# Tuning a minibinder against a SUKH-4 immunity protein

The target is the SUKH-4 immunity protein of a toxin-antitoxin system from Actinomycetes.

Target sequence: MAPVGKMGRIMTFMEHSPRILQDRIRALGLPELVALIAVDGGATVHPELWYRAEAVGDPAWSIVRVSGRDDLTPLWACDTTTAFACDDGTFLEWDAEEDAPWRTFPDFEGLVRSLLTDLYEDEESEASRQAIARAMLPGRSTDRALEPEDR

Starting binder: MESPYEKKKRERRERFKAMKELIKENPEIHDRFDRIFRRLDESGDGDENEELEKELEEAIEEFKKLLEKRYPDLEFGRNEVRKFGRYAAMLKSQ

Computed backbone of the complex, before any changes:
């Protein structure tokens, strides 16, 4: 079992201040709704995000503490799994029960595609998935993100 | 064969689909979740609604028992069922 890492000052502030988390998300240049999801949950953006894009919770902070990484910004959760942005512009999914990320993504579109694939596999309607894609990728083509991953 | 990632994603999907199927088959339970969550939202702070939270816990346990009987190979968490109850209530408001 990996030793528990020390959590940095900014990570501690984000854990205890929703506003600081949101400010960090905004500083990364992500759409405003991501800052809303992180604090208020995905249902505030679209009802069908209630489960797959929950507000950031305790599992995210467990991951930060165990990893010792200070370059992670949590964006949303699904139960024990958290989606993070990294300071280098990449993204990852990490489950609190694991000592390493499950997946990494080169950009936000890739992370959104993973979320939309979950919704596709949940059999959510095309209209709902299209609405979510447009909200999460404003002013951009959504075609690639809406194409389900080969799982 | 199946990675822990793939397994957890598949199991979450199976539980979500199961809950959606069972709630459609049980409109009385759906209505119960809707009424309880609506009343909780109207009352504000949950600390003052101990009886309403007790009613919610009973509804959760009832639905969870039906899920376990109908889908014996799936494991349903109490918190997951509560979150689903909230989702089901939102469906009624649409």
């Amino acid at each position: 079992m990996a030793p528990v890492g020390k959590m940095g000052r900014i990570m501690t502030f984000m854990e205890h201040s929703p506003r600081i988390l949101q400010d960090r998300i905004r500083a990364l240049g992500l759409p405003e709704l991501v800052a809303l999801i992180a604090v208020d949950g995905g249902a505030t953006v679209h009802p069908e995000l209630w489960y797959r894009a929950e507000a950031v919770g305790d599992p995210a902070w467990s991951i930060v503490r165990v990893s010792g990484r200070d370059d992670l910004t949590p964006l949303w959760a699904c139960d024990t799994t958290t989606a993070f942005a990294c300071d280098d512009g990449t993204f990852l999914e990490w489950d609190a029960e694991e000592d390493a990320p499950w997946r990494t993504f080169p950009d936000f579109e890739g992370l959104v595609r993973s979320l939309l694939t979950d919704l596709y596999e949940d059999e959510e309607s095309e209209a709902s998935r299209q609405a979510i894609a447009r909200a999460m990728l404003p002013g951009r083509s959504t075609d690639r993100a809406l194409e389900p991953e080969d799982r | 064969m199946e990675s822990p990632y793939e397994k957890k994603k598949r199991e979450r999907r199976e539980r979500f689909k199961a809950m959606k199927e069972l709630i459609k088959e049980n409109p009385e339970i759906h209505d119960r979740f809707d009424r309880i969550f609506r009343r909780l939202d109207e009352s504000g702070d949950g600390d003052e609604n101990e009886e309403l939270e007790k009613e919610l816990e009973e509804a959760i346990e009832e639905f969870k028992k039906l899920l376990e009987k109908r889908y014996p190979d799936l494991e349903f968490g109490r918190n997951e069922v509560r979150k689903f109850g909230r989702y089901a209530a939102m469906l009624k408001s649409q």

All structures and binding outcomes here come from computational prediction, not measurement.

## Round 1: Y5E/K8R

Both mutations lie in binder helix 1. Y5 rests against target W102 and R103, hydrogen bonding to the latter, while K8 touches W102 and forms salt bridges with D95 and E97.

The pair is expected to hurt, and the starting design remains the parent sequence. The variant cannot be placed reliably on the target. Lost packing at position 5 is a plausible cause, but the two effects cannot be separated.

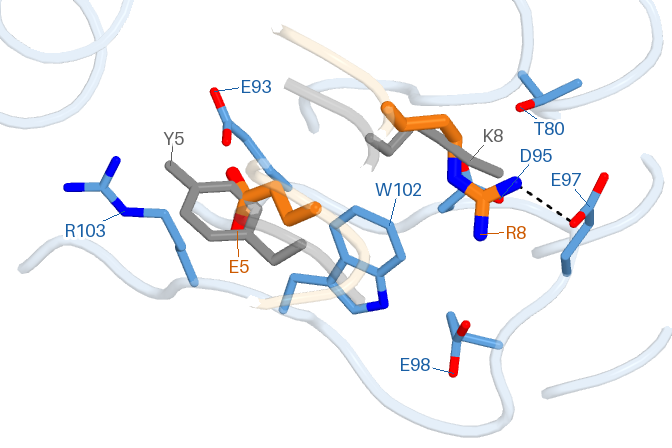
Y5E/K8R near target D95, E97, W102 and R103, with old side chains gray, new ones orange and target residues blue. These views use one predicted model apiece and draw its polar contacts as dashes; the text follows the consensus of the predictions, so the two can differ.

## Round 2: P4R

Binder P4, in helix 1, only grazes target E98 and W102. With arginine the design ranks about the same, so proline stays. R4 gains a salt bridge to E98, perhaps offset by the loss of binder K9's bridge to E93 and Y5's hydrogen bond to R103.

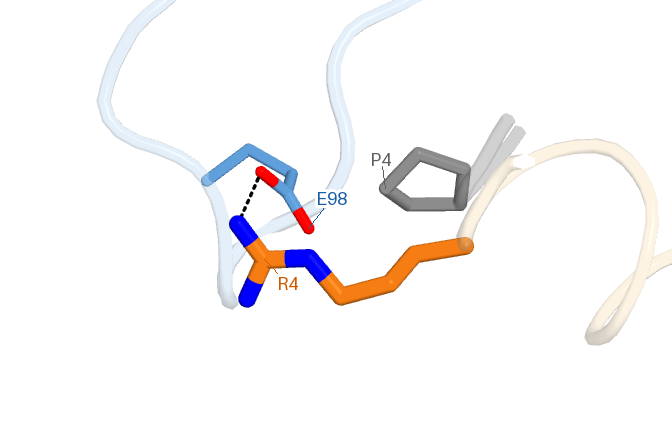
P4R beside target E98.

## Round 3: R12K

In helix 1, binder R12 lies against target Y51 and C78, pairs with D79 and D95, and hydrogen bonds to T80, T81 and the C78 backbone.

The lysine variant is a better predicted binder and becomes the parent sequence. K12 retains the Y51 and C78 packing and now bridges E54 and D79, while binder R15 also reaches D79. The smaller cationic group may fit this acidic patch more comfortably.

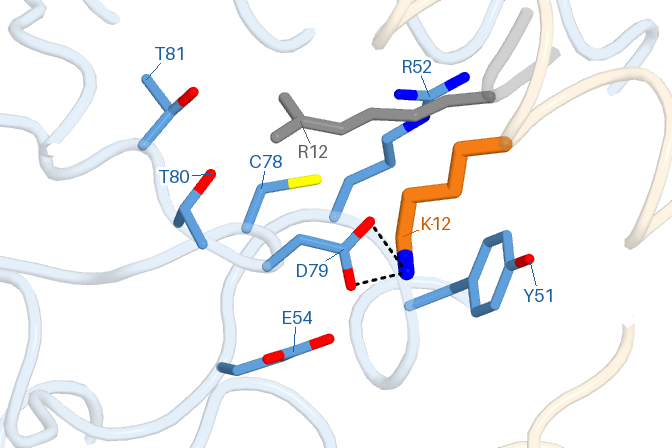
R12K among target Y51, E54, C78 and D79.

## Round 4: Y5M/F16L

Two helix 1 aromatics change together. Binder Y5 touches target W102 and R103 and at this stage hydrogen bonds to E93; F16 sits against W50 and Y51.

This variant ranks far better, and both mutations are carried forward. M5 contacts target T81, D95 and W102. L16 keeps both aromatic neighbors, adding D122 and a backbone hydrogen bond to Y51, which binder M19 now touches too. Slimmer hydrophobic side chains may let the helix settle more snugly, though neither mutation can be credited alone.

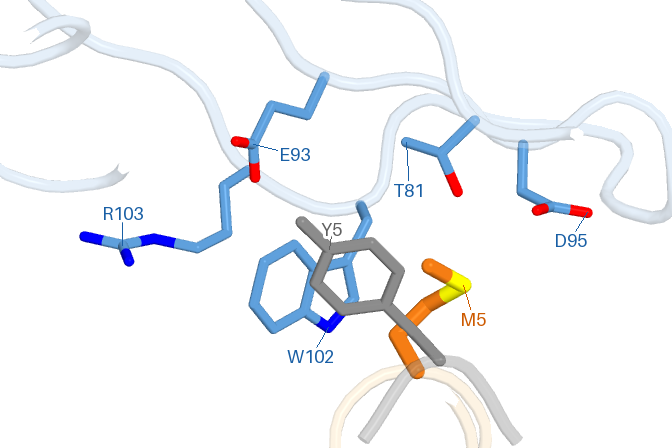
Y5M near target T81, D95, W102 and R103.

## Round 5: K83R

On helix 4, binder K83 leans on target W50 and pairs with E54. Arginine is computed to be favorable and joins the parent sequence. R83 preserves both contacts and adds a hydrogen bond to the W50 backbone, suggesting that its broad guanidinium group serves two partners at once.

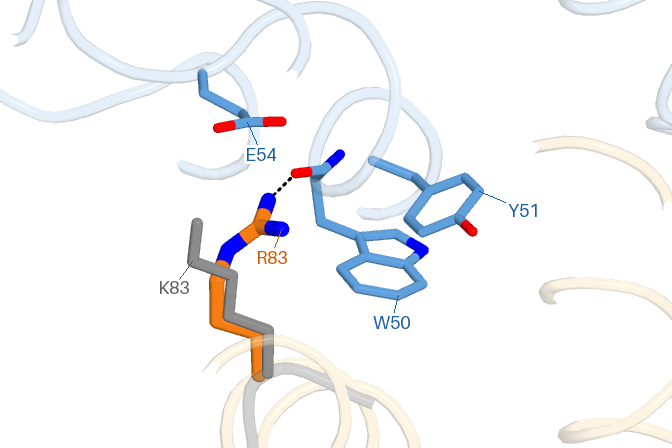
K83R beside target W50, Y51 and E54.

## Round 6: Y87D

Binder Y87, a turn farther along helix 4, lies against target E48 and W50 and hydrogen bonds to E48. The aspartate variant is predicted to bind far worse and is dropped. No reliable bound arrangement emerges. A short carboxylate probably sacrifices the ring's packing while repelling E48.

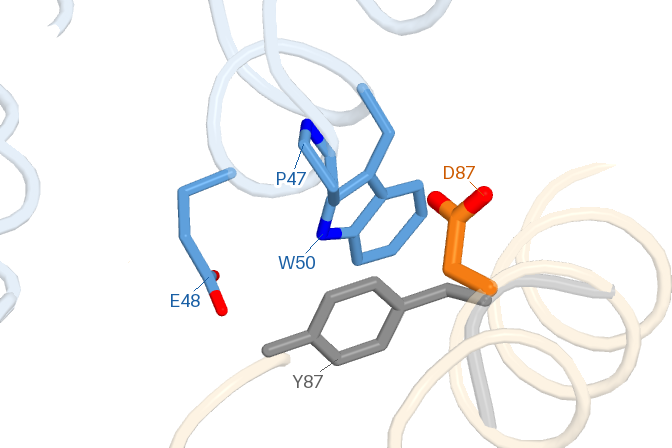
Y87D laid onto the earlier design's pose, near target P47, E48 and W50.

## Round 7: Y87R

The same tyrosine, with its contacts to target E48 and W50, now gives way to a positive residue. The design ranks worse, so Y87 stays. The binder shifts, and R87 pairs with target E54 and D79 instead. The tyrosine may help hold the binder in register.

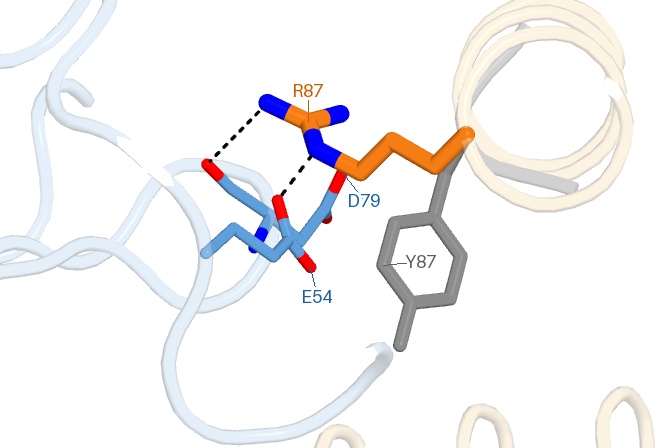
Y87R near target E54 and D79, with the old binder laid onto the new pose.

## Round 8: L91F

Binder L91, in helix 4, makes only glancing contact with target E48. Phenylalanine leaves predicted binding essentially unchanged and is not kept. The ring merely brushes P47 and E48, so it is probably too peripheral for added bulk to matter.

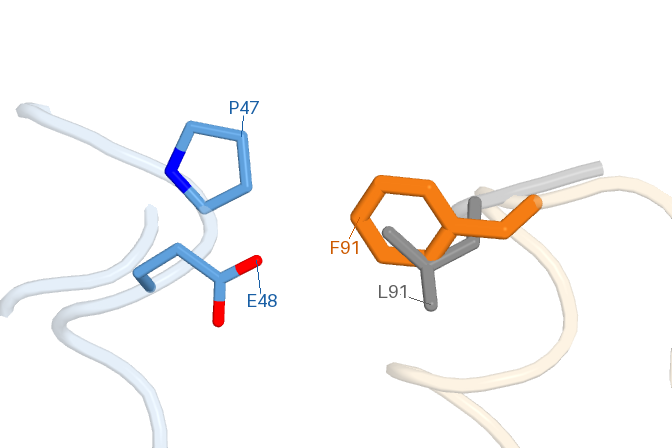
L91F beside target P47 and E48.

## Round 9: R13H

Binder R13, in helix 1, runs along target E121 and D122 and forms a salt bridge with E121. Histidine is computed to be unfavorable, and the parent sequence stands. H13 hydrogen bonds to target R52, E121 and D122, but the salt bridge disappears. A mostly neutral ring seems a poor substitute for a full charge beside two acids.

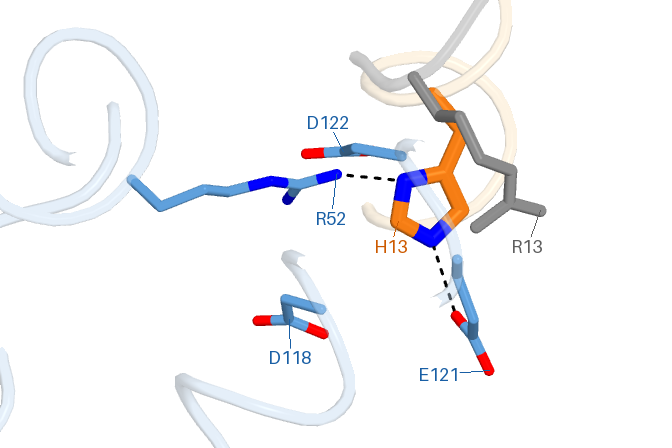
R13H among target R52, D118, E121 and D122.

## Round 10: R83K/Y87R

Both binder residues touch target W50. R83 also bonds to its backbone and pairs with E54, while Y87 hydrogen bonds to E48.

The double mutant is a poorer predicted binder and is set aside. K83 keeps the E54 bridge but lacks the backbone bond; R87 touches W50 and pairs with E48. The result agrees with rounds 5 and 7, and the new salt bridge apparently cannot make up the losses.

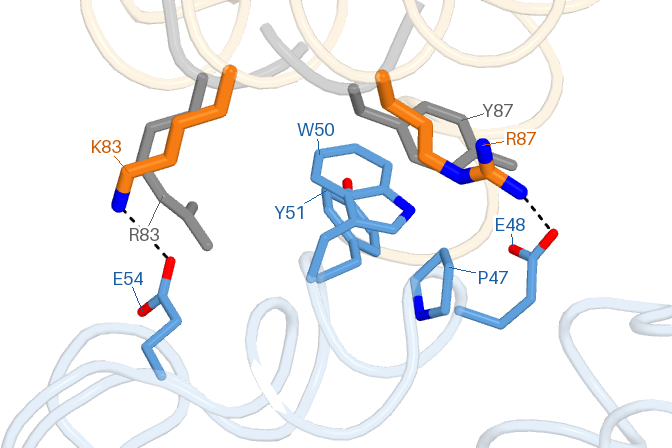
R83K/Y87R near target E48, W50 and E54.

## Round 11: R83L

Leucine replaces binder R83, which engages target W50, its backbone and E54. This is expected to hurt, and arginine is retained. L83 still meets W50 but makes neither polar interaction, implying that hydrophobic contact is only part of this position's job.

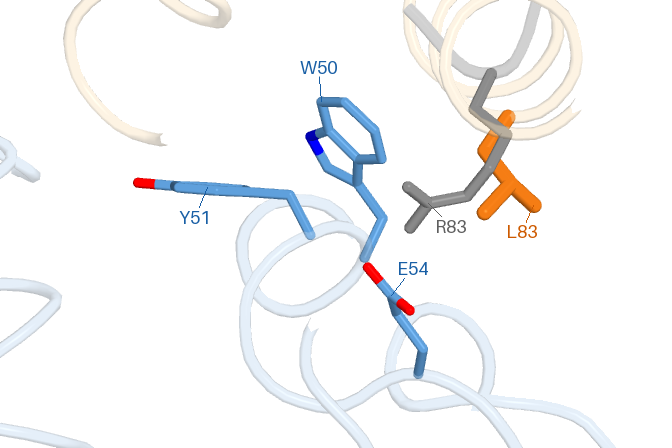
R83L beside target W50, Y51 and E54.

## Round 12: L16I

Binder L16 nestles against target W50, Y51 and D122. Its isomer ranks about level, and leucine stays. I16 holds both aromatics but loses D122. Several other contacts with Y51 also go, possibly balanced by new salt bridges from binder R13 to D122 and from K20 to E48.

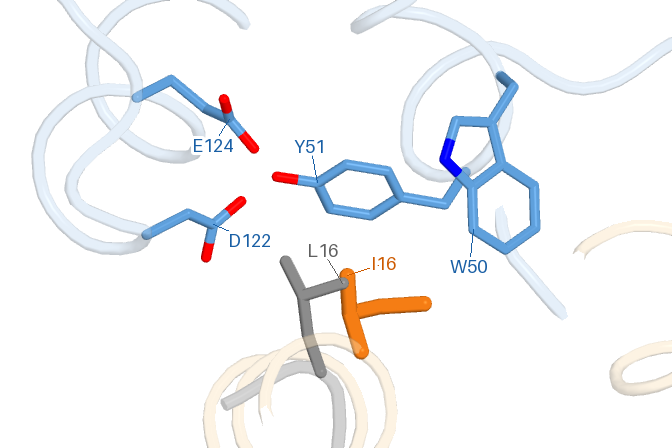
L16I near target W50, Y51 and D122.

## Round 13: L16W

Binder L16, against target W50, Y51 and D122, is exchanged for the largest aromatic. The variant ranks far worse and is discarded. W16 touches W50 and Y51 just as isoleucine does, so its contacts alone do not explain the gap. Its bulk may unseat the helix, as binder K12 loses contact with target R52.

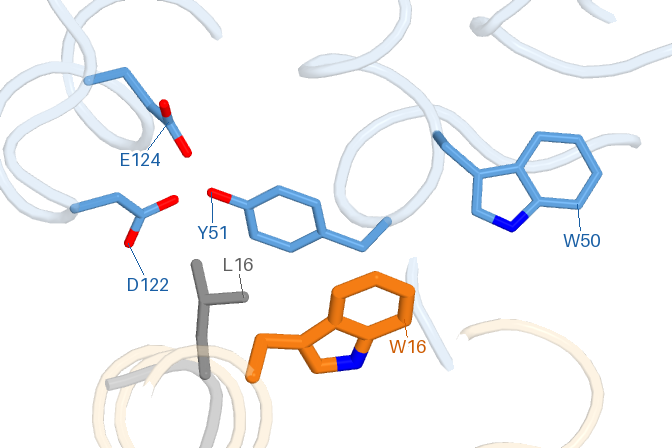
L16W near target W50, Y51 and D122.

## Round 14: K20A/F84I

Binder K20, in helix 1, pairs with target E124, and F84, in helix 4, rests on W50. The combination is predicted to bind worse, and neither mutation is kept. The binder sits differently, with A20 against W50 and Y51 and I84 against W50. Losing the charge, the ring or both could be responsible.

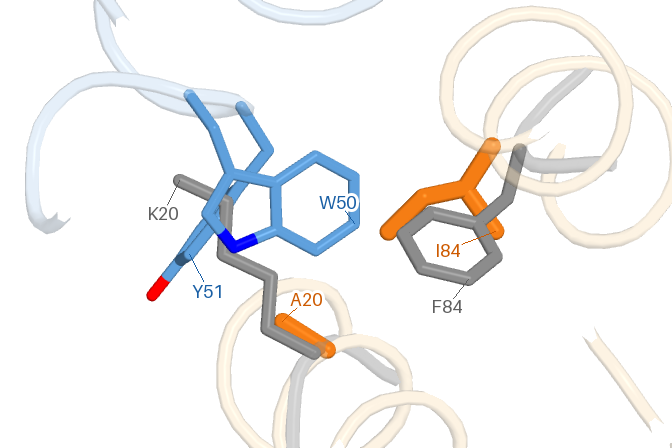
K20A/F84I near target W50 and Y51, with the old binder laid onto the new pose.

## Round 15: R15Y/L91V

Binder R15, in helix 1, forms a salt bridge with target D79, while L91 skims E48. The result is a far poorer predicted binder, leaving the parent sequence in place. Y15 scarcely reaches target Y51, and V91 has no consistent partner. The lost salt bridge is the likelier cause, given how little position 91 touches, but neither mutation is tested alone.

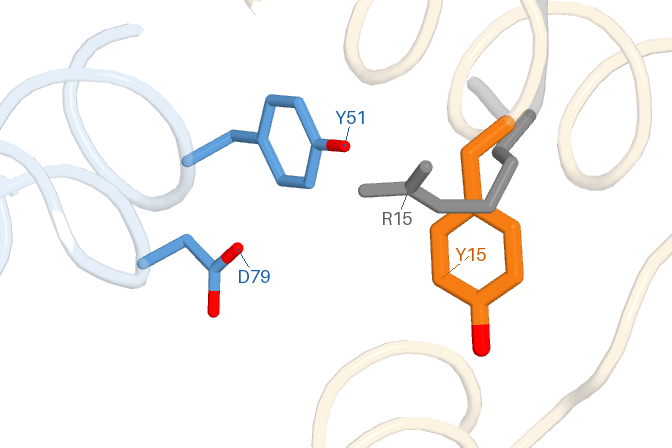
R15Y beside target Y51 and D79.

## Round 16: L16R

A charged side chain replaces binder L16 where it meets target W50, Y51 and D122. This is computed to be strongly unfavorable, and leucine remains. R16 touches Y51 and D122 and gains a salt bridge to E124, but leaves W50. The polar gains probably cannot repay the lost hydrophobic cover.

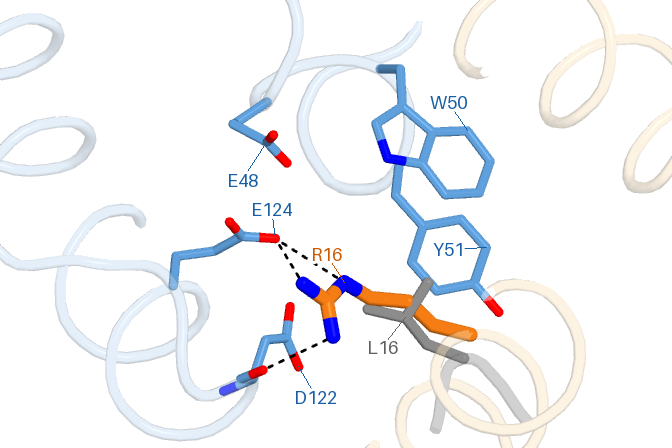
L16R among target W50, Y51, D122 and E124.

## The best design and what the target favors

The best design carries Y5M/R12K/F16L/K83R. It ranks far better than the start, and its interface is predicted with confidence.

Final sequence: MESPMEKKKREKRERLKAMKELIKENPEIHDRFDRIFRRLDESGDGDENEELEKELEEAIEEFKKLLEKRYPDLEFGRNEVRRFGRYAAMLKSQ

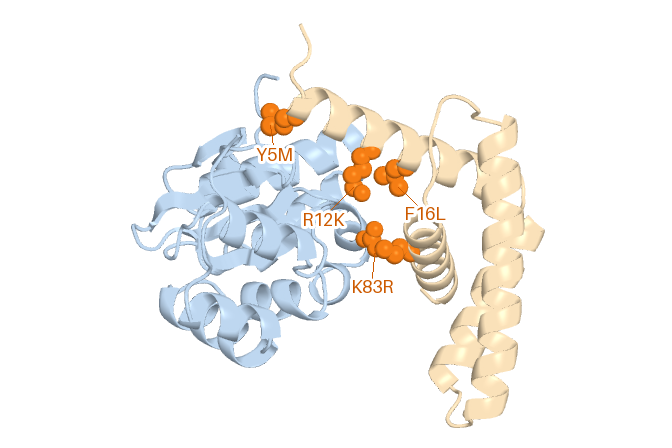
The whole final complex, with the target pale blue, the binder pale orange and the mutated side chains as orange spheres.

The predictions favor hydrophobic cover over target W50 and Y51, supplied by binder L16, M19, F84 and Y87. Position 16 suits a medium aliphatic residue, leucine or isoleucine. Position 87 suits tyrosine, which both packs and hydrogen bonds to target E48. Binder M5 covers a second patch at target W102 and R103, though its benefit is seen only together with F16L.

Around this core, the predictions favor positive side chains facing the target's acids: lysine at binder position 12 for E54 and D79, arginine at 13 for E121, and arginine at 83 for E54 and the W50 backbone. Binder K8, R15 and K20 also look worth preserving, on the weaker evidence of double mutants.

The predictions disfavor tryptophan or arginine at 16, either charge at 87, and removing the charge at 13 or 83. The substitutions tried singly at the rim, P4R and L91F, bring no predicted gain.